Recognition of a DUF2393 domain by a nanobody

A loop tyrosine, with its broad aromatic ring, marked the site approached by a nanobody on a DUF2393 domain-containing protein from a Calditrichota bacterium. All interfaces were computer models, and their effects on binding were predicted, not measured.

Target: MLKQMVLFVATFFLLNSSGCGENSVTGSADVRLIKNIEFTITDKINRGNELYVKGIVKNKNKSTVRPLWYVEGDFYSDNSFTLKLGGDNTSINYSLAKNETTIFELRFSSSKYNESDYPNFAVKNLRAFHEE

Starting nanobody: EVQLVESGGGLVQTGGSLRLSCTASGSISSFFLFGWYRQVPGTQYELVAGIIMGGLTNYEDSVKGRFTISRDNAKNTLYLQMNSLKPEDTGMYYCAGRLHGDDDRSWGQGTQVTVSS

In sequential numbering of each chain, the tyrosine was target Y94. Binder F32 and L33 in CDR1 and R98 and D104 in CDR3 gathered around it. CDR2 met the adjoining target strand, while framework Y37, E46 and L47 engaged target A97 through E100.

The first variant combined L33N and R105N. Binder L33 had rested on target Y94, and R105 in CDR3 had bonded to the target's S95 backbone and E100 carboxylate. Predicted binding was diminished, and the starting design remained the incumbent. No reliable pose emerged; the loss of a hydrophobic contact, a salt bridge or both may have been responsible.

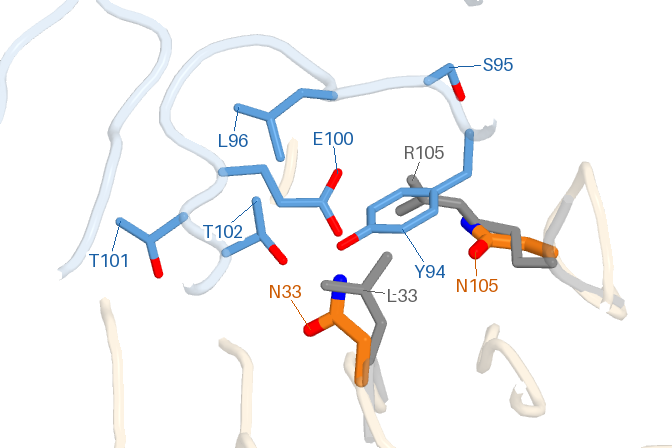
L33N and R105N overlaid on the earlier pose, with old side chains gray, new ones orange and target residues, including Y94, S95 and E100, blue. In every panel, a dashed line is a polar contact in that particular model; only those that persist from model to model count as bonds in the text.

R98L and D103T altered CDR3, where R98 had hydrogen-bonded to target N93 and lain against Y94, and D103 had grazed both. With these changes, predicted affinity rose sharply, and the variant became the incumbent. Binder L98 kept the tyrosine contact and T103 settled against N93. Elsewhere, binder F32 replaced M53 on target I103, I52 reached target T102, and N58 bonded to the target's T101 backbone. Uncharged side chains may have been easier to bury here, though neither change was tested alone.

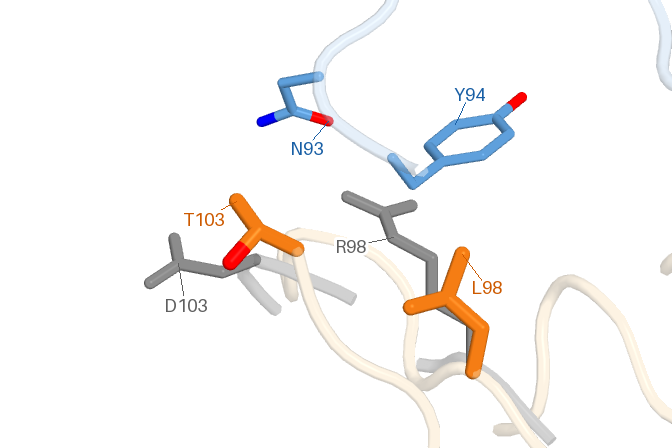
R98L and D103T beside target N93 and Y94.

L56I and N58S lay in CDR2. Binder L56 had brushed target I56, while N58 had leaned on target T101 and bonded to its backbone. Against the incumbent, this variant was predicted to bind more weakly. The new isoleucine packed against target I56, but serine lost the hydrogen bond, perhaps because it was too short.

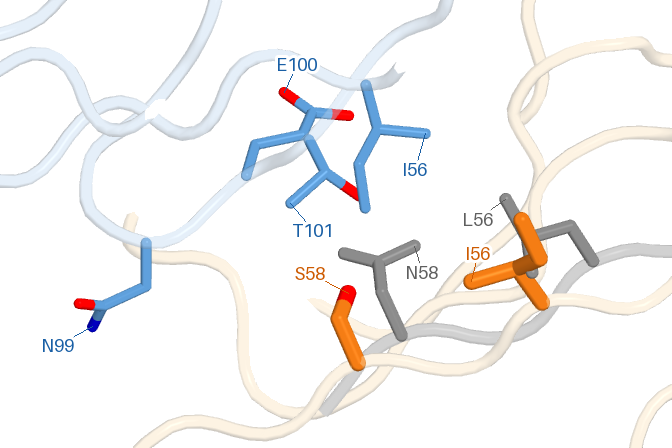
L56I and N58S near target I56, N99 and T101.

N58F and T103V replaced the binder's partners for target T101 and N93, respectively. The computed outcome was a less stable complex. The nanobody adopted a different pose, with F58 on target Y94, T102 and I103, and V103 among target I45, R47, Y52 and R107. Removing both polar groups may have disfavored the earlier arrangement.

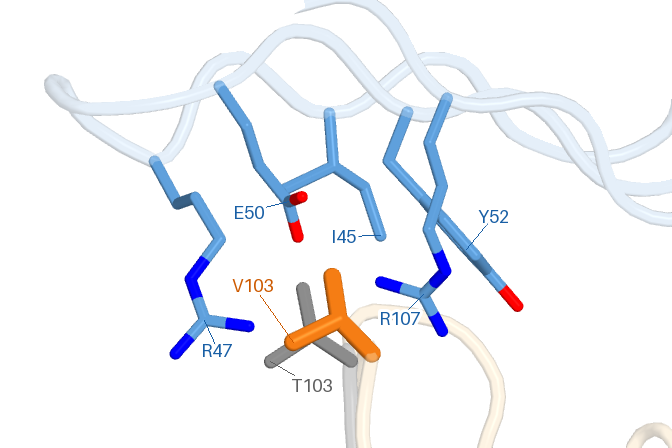
T103V near target I45, R47, Y52 and R107, with the old binder overlaid on the new pose.

Y59V changed a CDR2 residue that skimmed target K58, and L98F enlarged the leucine on target Y94. Modelled binding was greatly diminished. The phenylalanine touched Y94 and S95, but the pose shifted, separating binder Y37 from target A97 and binder I52 from target T101 and T102. The ring may have fitted poorly in the leucine's place.

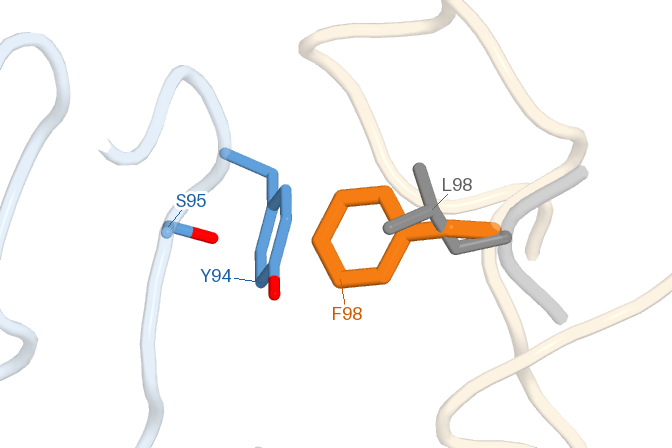
L98F beside target Y94 and S95.

L33F and I52V followed. Binder L33 had contacted target Y94, and I52 in CDR2 had spanned target T101 through I103. When both were introduced, expected affinity fell steeply. The nanobody could not be placed with confidence, so crowding at the tyrosine and poorer coverage of the strand remained conjectures.

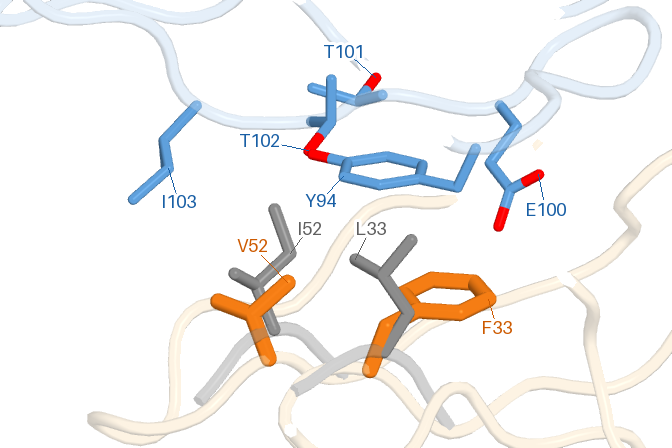
L33F and I52V overlaid on the earlier pose near target Y94 and T101 through I103.

N58L removed the binder amide bonded to target T101, while L98M lengthened the side chain on target Y94. Relative to the incumbent, predicted binding was far weaker, and no dependable pose was found. Leucine resembles asparagine in size but has no side-chain hydrogen-bonding groups, a possible cost inseparable here from that of the flexible methionine.

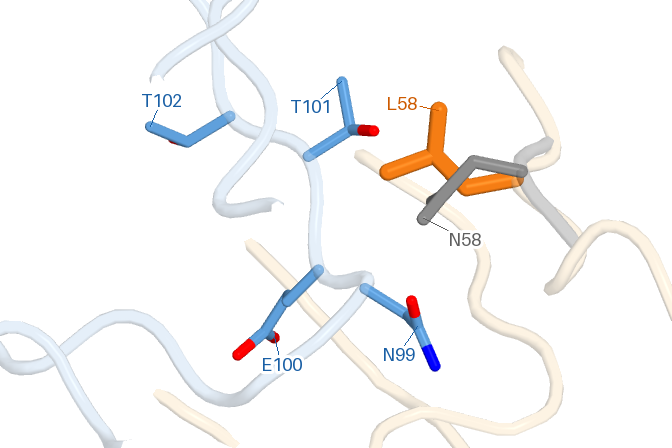
N58L overlaid on the earlier pose near target N99 through T102.

L33R put a charge where the binder had touched target Y94, and R105K exchanged the arginine that held target S95 and E100. The pair was predicted to destabilize the complex severely. Its geometry was uncertain, but burying a charge at position 33 could be costly, and lysine cannot reproduce arginine's spread of hydrogen bonds.

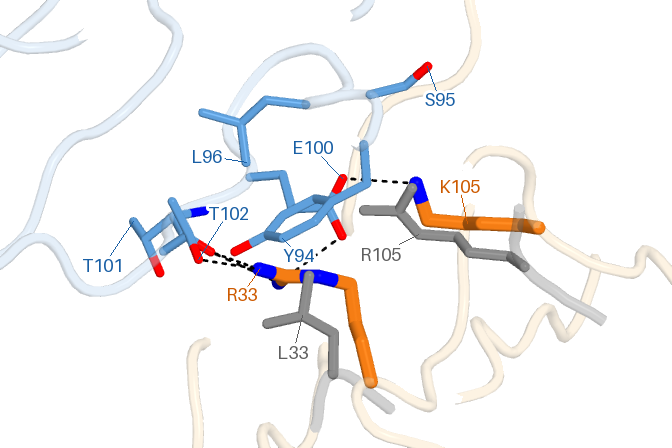
L33R and R105K near target Y94, S95 and E100.

D102A and R105G trimmed CDR3, where D102 had lightly touched target N93 and Y94 and R105 had linked target S95 and E100. Computed binding was much reduced. No trustworthy pose resulted; glycine's inability to replace the arginine's bonds was a plausible cause.

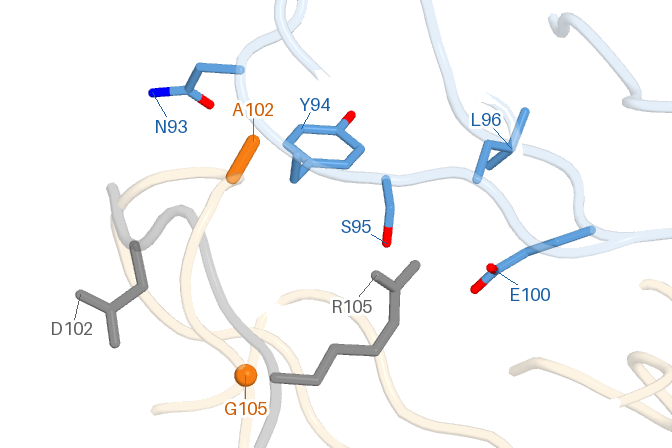
D102A and R105G overlaid on the earlier pose near target N93, Y94, S95 and E100.

Y59F removed a hydroxyl from the binder residue grazing target K58, and L98A shortened the leucine against target Y94. With both in place, predicted affinity dropped markedly. Neither new residue held a steady contact, and binder F32 and T103 left target I103 and N93, respectively. Alanine was probably too small to reach the ring.

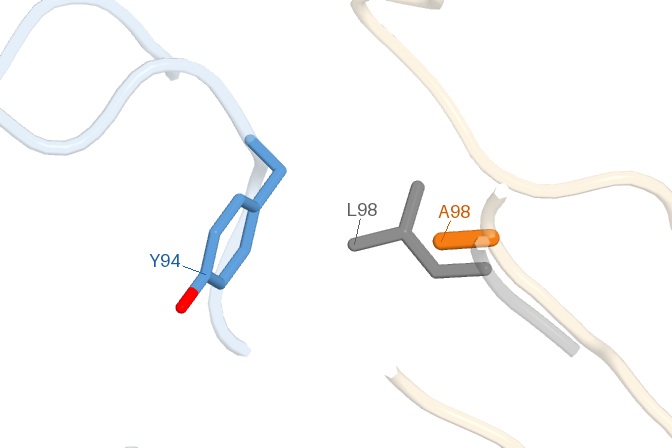
L98A beside target Y94.

N58H and R105S altered the binder's hydrogen-bonding partners for target T101 and for S95 and E100. Compared with the incumbent, the variant was expected to bind far more weakly. Its placement was unresolved. Serine could not supply the salt bridge, and histidine may have mismatched the backbone geometry.

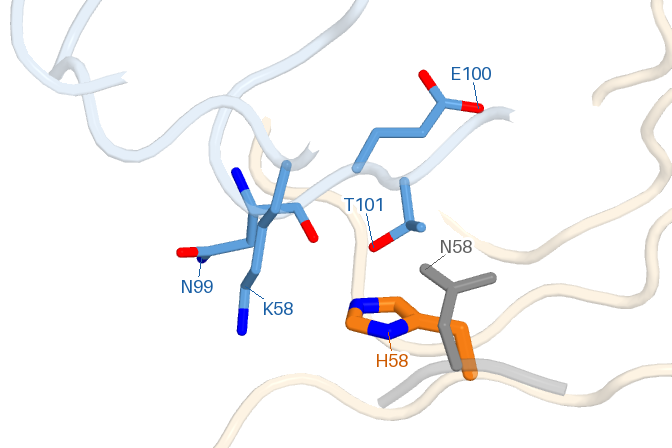
N58H overlaid on the earlier pose near target K58, N99 and T101.

F32L changed the CDR1 ring lying on target Y94 and I103, and G55V changed a CDR2 glycine with no lasting contact. The predicted outcome was a more stable complex, and this variant became the incumbent. L32 kept both contacts, while V55 made no steady one. Binder M53 regained target I103 as I52 withdrew from T102 and I103. The smaller leucine may have allowed repacking, or valine may have reshaped CDR2; the contacts did not settle which.

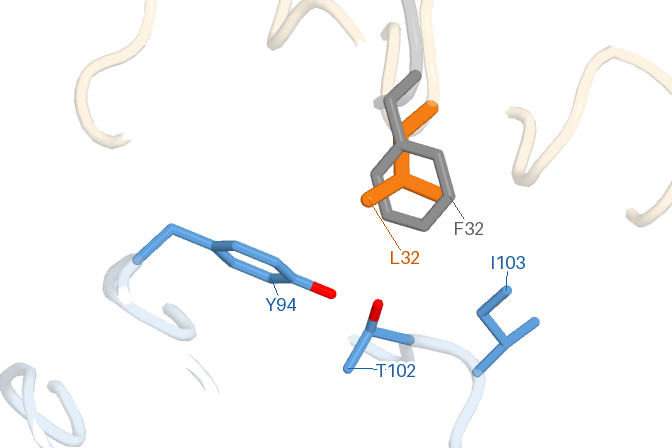
F32L near target Y94, T102 and I103.

I52Y and R105Y put aromatic rings where the binder had packed against target T101 and bonded to S95 and E100. Predicted binding was heavily diminished. No convincing pose formed, possibly reflecting added bulk and the loss of charge pairing.

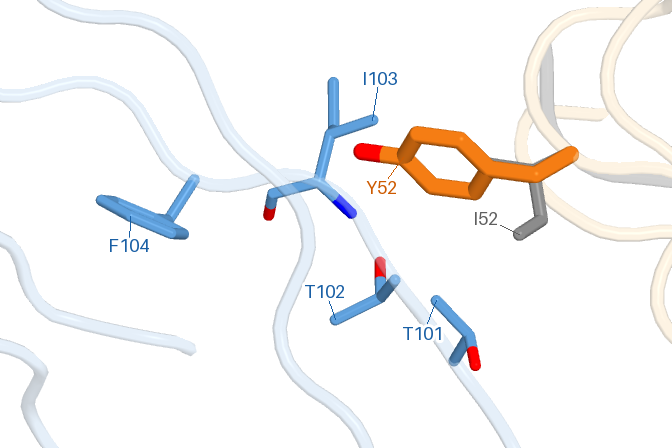
I52Y overlaid on the earlier pose near target T101 through F104.

L98R restored the binder's original arginine beside target Y94, while R105K changed the partner of target S95 and E100. On making these changes, modelled affinity fell a long way. R98 touched Y94 and bonded to the S95 backbone; K105 kept the salt bridge but lost S95. Binder L33, Y37 and N58 also lost contacts with target Y94, A97 and T101, respectively. Preserving the charge at 105 was apparently insufficient in this combination.

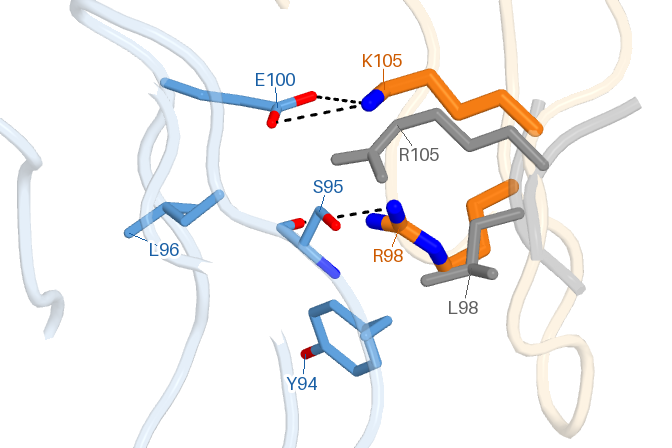
L98R and R105K near target Y94, S95 and E100.

I52L and D102A changed binder residues that had rested on target T101 and skimmed N93 and Y94, respectively. Variant and incumbent were predicted to bind about equally, and the incumbent stayed. L52 moved to target T102, binder N58 traded its T101 bonds for the target's N99 backbone, and A102 remained marginal. This tolerance suggested that R105G had caused most of the earlier loss alongside D102A.

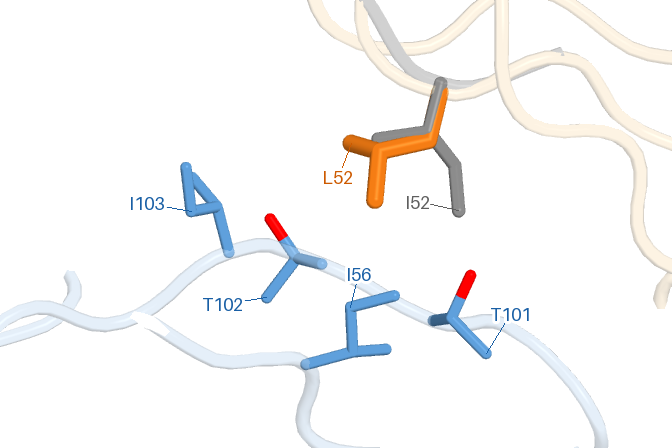
I52L near target T101, T102 and I103, with the old binder overlaid on the new pose.

The best design overall carried F32L, G55V, R98L and D103T. Its interface was modelled with confidence, and it was predicted to bind far better than the starting nanobody.

Final nanobody: EVQLVESGGGLVQTGGSLRLSCTASGSISSFLLFGWYRQVPGTQYELVAGIIMGVLTNYEDSVKGRFTISRDNAKNTLYLQMNSLKPEDTGMYYCAGLLHGDTDRSWGQGTQVTVSS

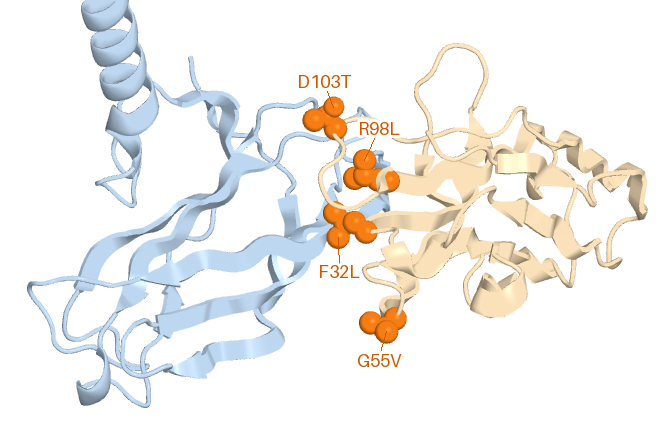
The final complex, with the target pale blue, the binder pale orange and the changed side chains as orange spheres.

The predictions favored medium-sized aliphatic side chains around target Y94, supplied by binder L32, L33 and L98, with a threonine at binder 103 against target N93. They favored arginine at binder 105 to join target S95 and E100, and asparagine at binder 58 to bond with the strand's backbone, beside hydrophobic I52 and M53. The framework, never varied, completed the interface: binder Y37 bonded to target E100, E46 and L47 to K98, and Q44 to T64.

Because changes came in pairs, the cautions were provisional. The predictions disfavored variants that replaced binder R105 or N58, put polar or aromatic residues at 33, or exchanged L98 for alanine, methionine, phenylalanine or arginine. At binder 52, leucine appeared tolerable, whereas valine and tyrosine occurred only in variants predicted to bind much more weakly.